User: The target is a DUF6894 family protein from Hyphomicrobiales: MPRYYFNLVRSGEILPDSEGVDAPDDAAARRAAGDVIEEFRTLLSSQEREWEGWQLEIVDETGRVVAIIPLPKDCS

The starting binder is an antibody Fv: VH: EVQLVESGGGLVQPGGSLRLSCAASGYTFTDHDINWVRQAPGKGLEWVGWINPYNGETTYAADFKRRFTFSLDTSKSTAYLQMNSLRAEDTAVYYCAKPGELLLRFSNALHVWGQGTLVTVSS VL: DIQLTQSPSSLSASVGDRVTITCSASQDISFFLNWYQQKPGKAPKVLIYFASRLESGVPSRFSGSGSGTDFTLTISSLQPEDFATYYCQQGYSSVYTFGQGTKVEIK

This is the structural model for those sequences.
Amino acid sequence: MPRYYFNLVRSGEILPDSEGVDAPDDAAARRAAGDVIEEFRTLLSSQEREWEGWQLEIVDETGRVVAIIPLPKDCS
Amino acid sequence: EVQLVESGGGLVQPGGSLRLSCAASGYTFTDHDINWVRQAPGKGLEWVGWINPYNGETTYAADFKRRFTFSLDTSKSTAYLQMNSLRAEDTAVYYCAKPGELLLRFSNALHVWGQGTLVTVSS
Amino acid sequence: DIQLTQSPSSLSASVGDRVTITCSASQDISFFLNWYQQKPGKAPKVLIYFASRLESGVPSRFSGSGSGTDFTLTISSLQPEDFATYYCQQGYSSVYTFGQGTKVEIK
Repeated sequence: MPRYYFNLVRSGEILPDSEGVDAPDDAAARRAAGDVIEEFRTLLSSQEREWEGWQLEIVDETGRVVAIIPLPKDCS
Repeated sequence: EVQLVESGGGLVQPGGSLRLSCAASGYTFTDHDINWVRQAPGKGLEWVGWINPYNGETTYAADFKRRFTFSLDTSKSTAYLQMNSLRAEDTAVYYCAKPGELLLRFSNALHVWGQGTLVTVSS
Repeated sequence: DIQLTQSPSSLSASVGDRVTITCSASQDISFFLNWYQQKPGKAPKVLIYFASRLESGVPSRFSGSGSGTDFTLTISSLQPEDFATYYCQQGYSSVYTFGQGTKVEIK
């Protein structure tokens, strides 16, 4: 099964996900990341300003960026 | 049901070698890094490093990089810590530990710990 | 490496006391600070992750706060089972570090 990595990124910094997540394809990896992000937003909502600029970066085993998703809810 | 069990500790002379084992059960071994943490008698916790069982990648704290080596036997769901050129200051309880699932793993907190195994380096 | 400095190194307290322990990081680590409790002869166990989130099963008298470089663990009303050593640990870097520990003893 393919493995994807959910890195935390902000301008000038990457906090790599060393473990990764097994998912059958890019769409499944995006759904798994979306669930994690919604949990972040719900549980850490009082700290939303401090998450400004943080994003979750989904990368496959070859280093291909699948998606980059903002952690704060009102980041457009 | 998730468990980590260390073994292989004992008494060894300075300059000697010892291999510690960390047997994992109750989860998919390749899903989570195995971390090693030691604690000298009466002292604080000291992180040694981690190994990724999926791809074999390692990170060591600088002080251990030259003398300590991590390895795996994935067929036994076991991680190893090889310690060489042991010194008296390496006397400690050695723990293996792993991060949690899902959201918890982004914290990089070590949610599951073994009981520890004692290594004594003494003449 | 990111250095974590705990204060105090030890303290004596009575059952029912409010206890406060601090952890200072040598650089900004955002919320990536975790707290552990360790009793003699036992492995550490996580109390708090992401600076303020209680681990499942941890009593609500434990709380954590802070972000950036300065963090606090608070026990609102100390109980007999809380006499232990407490450690902070940063998960911001791939090279983890622990604070030196704070021993909480019976007065």

Where do they meet?

Advisor: All structures and binding outcomes here are computed predictions, not assay measurements. Numbering is sequential along each chain; H: and L: mark the antibody's heavy and light chains, and target residues have no prefix.

CDR-H1 and CDR-H2 meet a polar patch around R3, S18, E19 and E61. CDR-H3 and the light chain cover a largely hydrophobic surface, including strand residues F6, L8 and L15 and helix residues V36, F40, L43 and W51. Each variant is compared with the parent sequence, the best design so far.

User: What does L:F31Y do in CDR-L1?

Advisor: Predicted affinity falls sharply. The phenylalanine rests against E50 and W51, whereas the tyrosine variant cannot be placed reliably. The added hydroxyl may be hard to accommodate there.

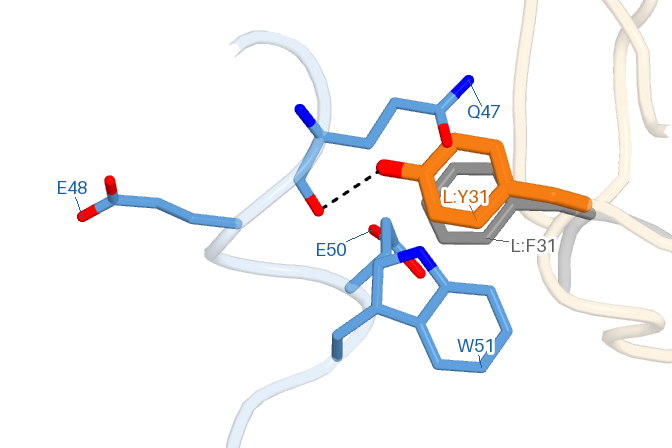
L:F31Y near E50 and W51, with the old side chain gray, the new one orange and target residues blue. Only one of the repeated predictions is pictured each time, with dashes for its possible hydrogen bonds; the discussion ignores those that don't recur across predictions.

User: And L:F50A, in CDR-L2?

Advisor: This is a far poorer predicted binder. The original ring lies against F40, and with alanine no dependable binding pose emerges. A methyl group probably leaves too much hydrophobic surface uncovered.

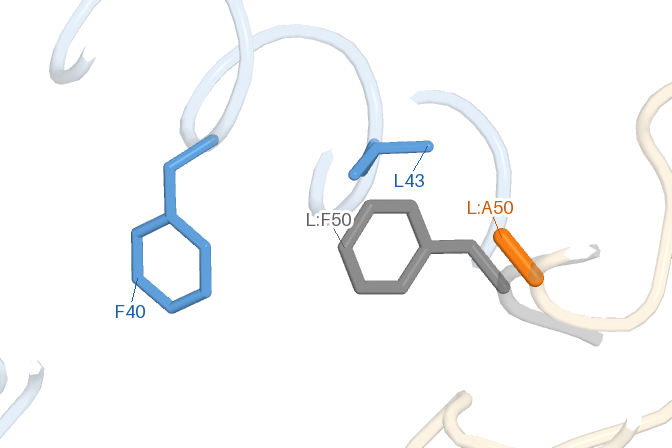
L:F50A beside target F40 and L43.

User: How does H:N52Y fare in CDR-H2?

Advisor: It is far inferior by the score. Asparagine hydrogen-bonds to the backbone of S18. The variant's geometry is uncertain, but a bulky ring seems unlikely to reproduce that close polar contact.

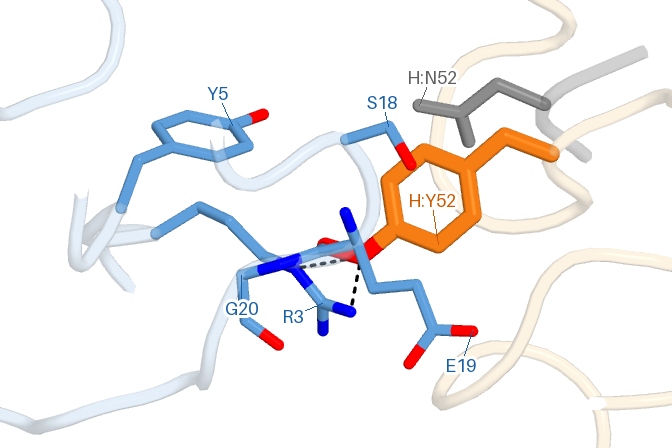
H:N52Y with target S18, E19 and G20.

User: What about L:F50I?

Advisor: The predicted effect is strongly negative. No trustworthy pose shows what replaces the contact with F40. Since isoleucine is also hydrophobic, this result and alanine's suggest that the position needs a broad, flat ring.

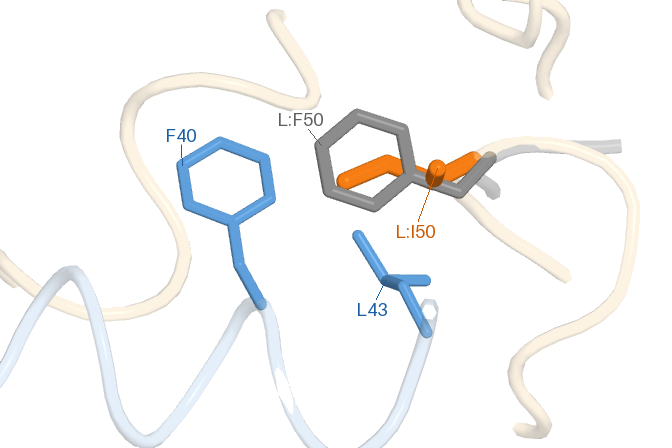
L:F50I next to target F40 and L43.

User: What happens with H:Y54F in CDR-H2?

Advisor: Predicted affinity falls. Tyrosine leans on R3 and hydrogen-bonds to E61. Phenylalanine lacks the hydroxyl, and a wholly nonpolar side chain may suit these charged neighbours poorly, though the modelled complex is too uncertain to confirm it.

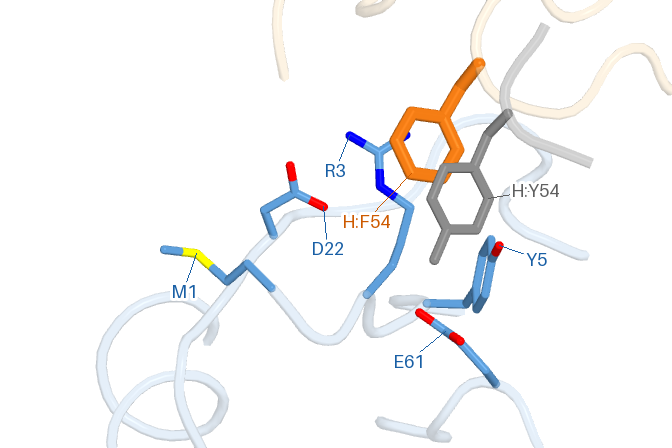
H:Y54F among target R3, Y5 and E61.

User: And L:F31I?

Advisor: Predicted affinity is essentially unchanged, so the swap is not kept. Isoleucine preserves the packing against E50 and W51, while H:L103 gains contact with L43. Taken with tyrosine, this suggests that nonpolar character matters more here than aromaticity.

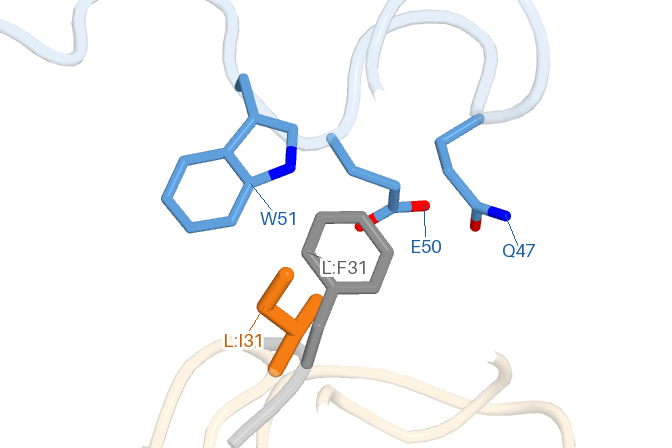
L:F31I with target Q47, E50 and W51.

User: What does H:D33Q do in CDR-H1?

Advisor: It is level with the parent sequence by the score. Aspartate hydrogen-bonds to S18, and both touches E19 and forms a backbone hydrogen bond with it, bringing negative charges close together. Glutamine keeps those contacts without the charge, and L:F50 gains contacts with Q47 and W51. The contacts do not explain why no benefit follows.

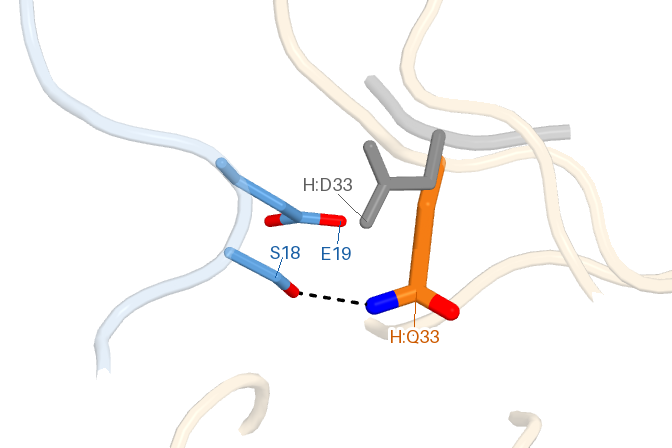
H:D33Q beside target S18 and E19.

User: How about L:F32L in CDR-L1?

Advisor: The variant is a poorer predicted binder. Phenylalanine nestles among L8, L15 and W51. The smaller leucine probably fills that space less well, although its placement is unresolved.

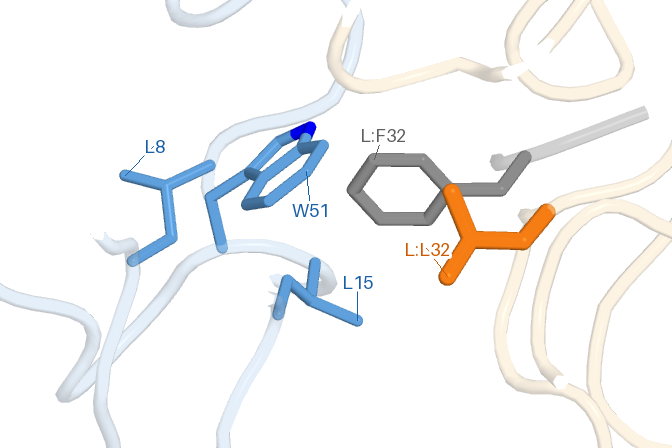
L:F32L among target L8, L15 and W51.

User: And L:S30G, in the same loop?

Advisor: Predicted affinity falls steeply. Serine only grazes W54, and the glycine variant has no reliable pose, so contacts do not account for the loss. Glycine might loosen the loop carrying L:F31 and L:F32.

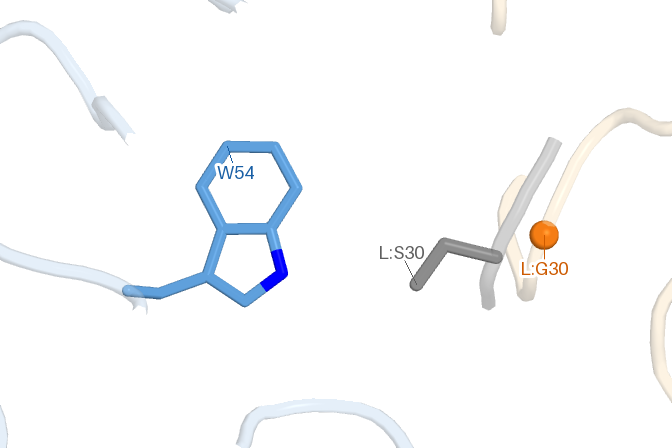
L:S30G near target W54.

User: What comes of H:D33Y?

Advisor: By the score, it is much inferior. Aspartate fits closely against S18 and E19, whereas tyrosine yields no credible arrangement. Its ring is plausibly too large for the space.

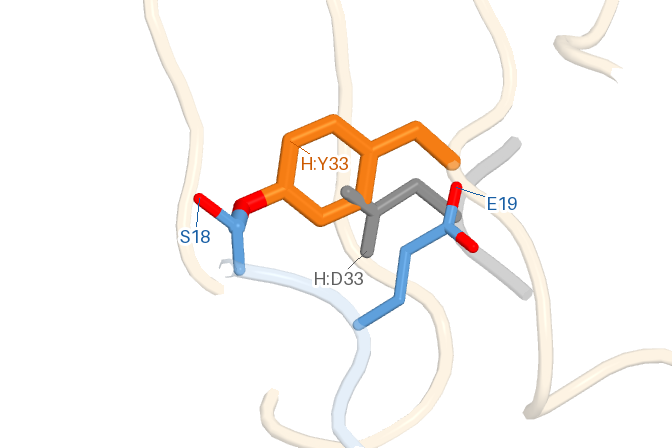
H:D33Y with target S18 and E19.

User: And H:D33N?

Advisor: Predicted affinity rises sharply, and this variant replaces the starting design as the parent sequence. Asparagine retains the hydrogen bonds to S18 and E19 and the packing against E19, with no negative charge. Elsewhere, H:L103 now reaches L43 and L:Y92 settles against E13.

Glutamine also removes the charge, so the likely advantage is relieving repulsion while keeping aspartate's size and shape.

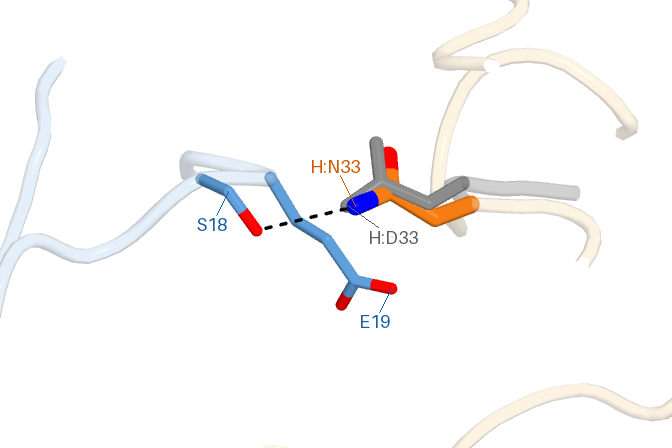
H:D33N next to target S18 and E19.

User: With H:D33N in place, what does H:L103M do in CDR-H3?

Advisor: The predicted effect is neutral, and leucine stays. Leucine contacts E39, F40 and L43. The more flexible methionine keeps these, extends to L44 and adds a backbone hydrogen bond to E39, while L:R53 also meets L44. Extra contacts need not raise predicted affinity.

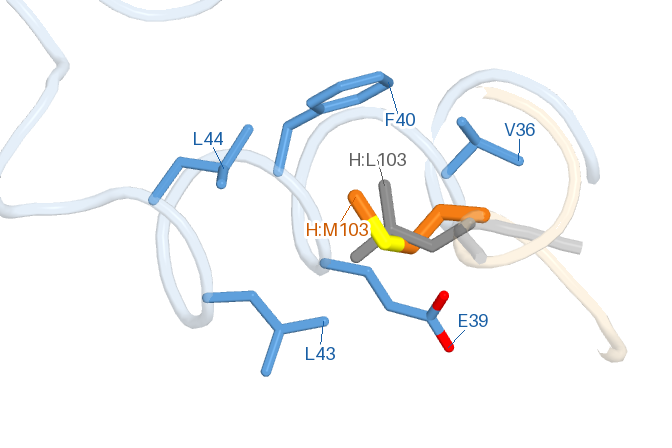
H:L103M among target E39, F40, L43 and L44.

User: What about L:S52E in CDR-L2?

Advisor: Predicted affinity holds about steady, so the parent sequence stands. Serine hydrogen-bonds to Q47; the longer glutamate lies against Q47 and bonds to S46 instead, and H:L102 picks up contact with E39. This looks like an even trade of polar contacts.

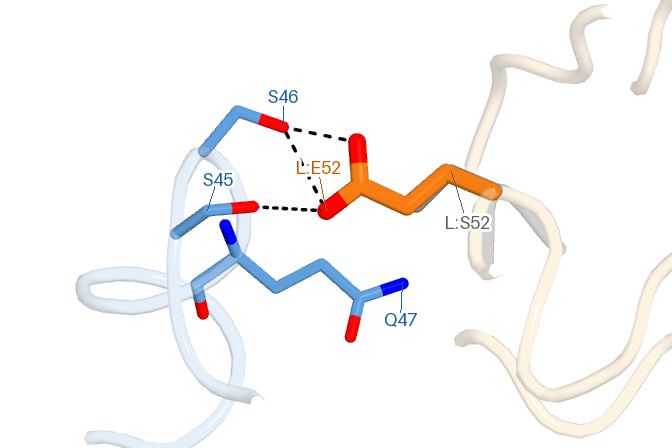
L:S52E near target S46 and Q47.

User: How does H:P99K fare in CDR-H3?

Advisor: It is a better predicted binder, and the swap joins the parent sequence. Proline scarcely reaches E19, whereas lysine lies against it. H:Y54 gains packing with E61 and H:L102 with E39, though H:R105 loses its hydrogen bond to the G20 backbone.

A positive charge near E19 may help, but no salt bridge from the lysine is predicted, and replacing proline could also let the loop adjust.

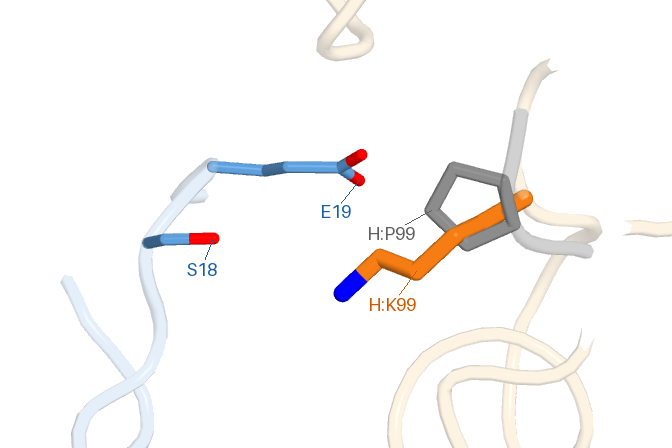
H:P99K beside target S18 and E19.

User: What does H:Y54N do on that background?

Advisor: It roughly ties by the score and is not carried forward. Asparagine still touches R3 but gives up the packing and hydrogen bond with E61. H:T30 loses its backbone hydrogen bond to R3, while H:R105 regains its bond to G20. The E61 bond thus appears dispensable in this background, and its loss alone may not explain the phenylalanine result.

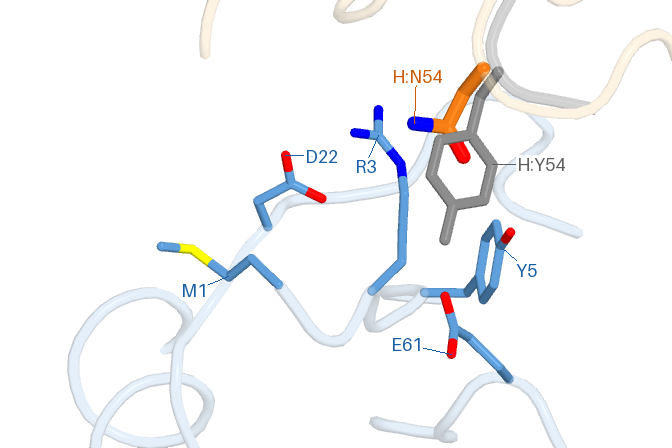
H:Y54N with target R3, Y5 and E61.

User: And L:F32S?

Advisor: The predicted effect is negative. Phenylalanine's packing with L8, L15 and W51 disappears, serine makes no consistent contact with the target, and L:Y92 loses its packing against E13. As with leucine, a smaller side chain seems unable to replace the ring.

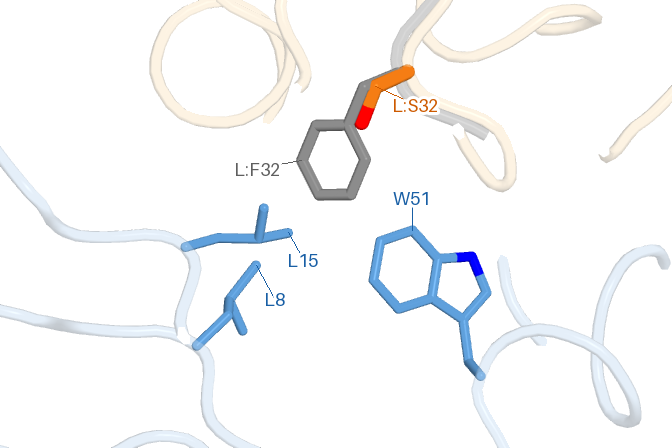
L:F32S among target L8, L15 and W51.

User: Which design is best overall?

Advisor: H:D33N + H:P99K is far superior to the start by the score, with a moderately confident predicted interface. Its sequence is: VH: EVQLVESGGGLVQPGGSLRLSCAASGYTFTDHNINWVRQAPGKGLEWVGWINPYNGETTYAADFKRRFTFSLDTSKSTAYLQMNSLRAEDTAVYYCAKKGELLLRFSNALHVWGQGTLVTVSS VL: DIQLTQSPSSLSASVGDRVTITCSASQDISFFLNWYQQKPGKAPKVLIYFASRLESGVPSRFSGSGSGTDFTLTISSLQPEDFATYYCQQGYSSVYTFGQGTKVEIK

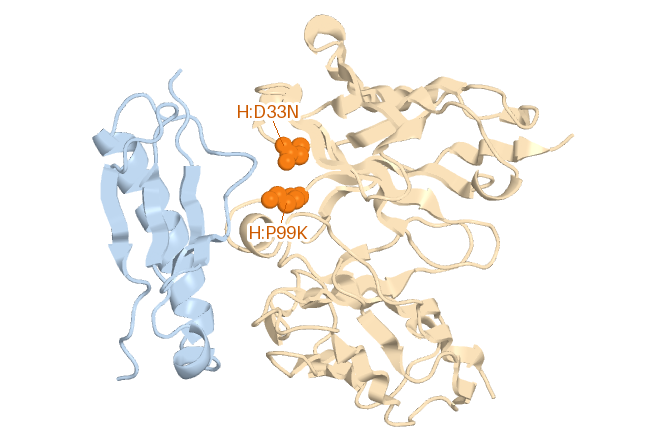
The whole complex, with the target pale blue, the binder pale orange and the H:D33N + H:P99K side chains as orange spheres.

User: What does this target want from a binder?

Advisor: At the polar patch, the predictions favor a compact, neutral hydrogen-bonding side chain, H:N33, beside S18 and E19, with H:K99 nearby and H:N52 at the S18 backbone. Salt bridges from H:D31 to R3 and H:R105 to D17 persist, though no swap tests them. H:Y54 tolerates polar asparagine.

On the hydrophobic surface, they favor aromatic rings at L:F32, against L8, L15 and W51, and at L:F50, against F40. Nonpolar alternatives are tolerated in L:F31I and H:L103M, while the untested H:F106 covers F6, L8, V36, F40 and L56.

The predictions argue against a negative charge or bulky ring in place of H:N33, tyrosine replacing H:N52 or L:F31, phenylalanine replacing H:Y54, glycine replacing L:S30, and smaller side chains at L:F32 or L:F50.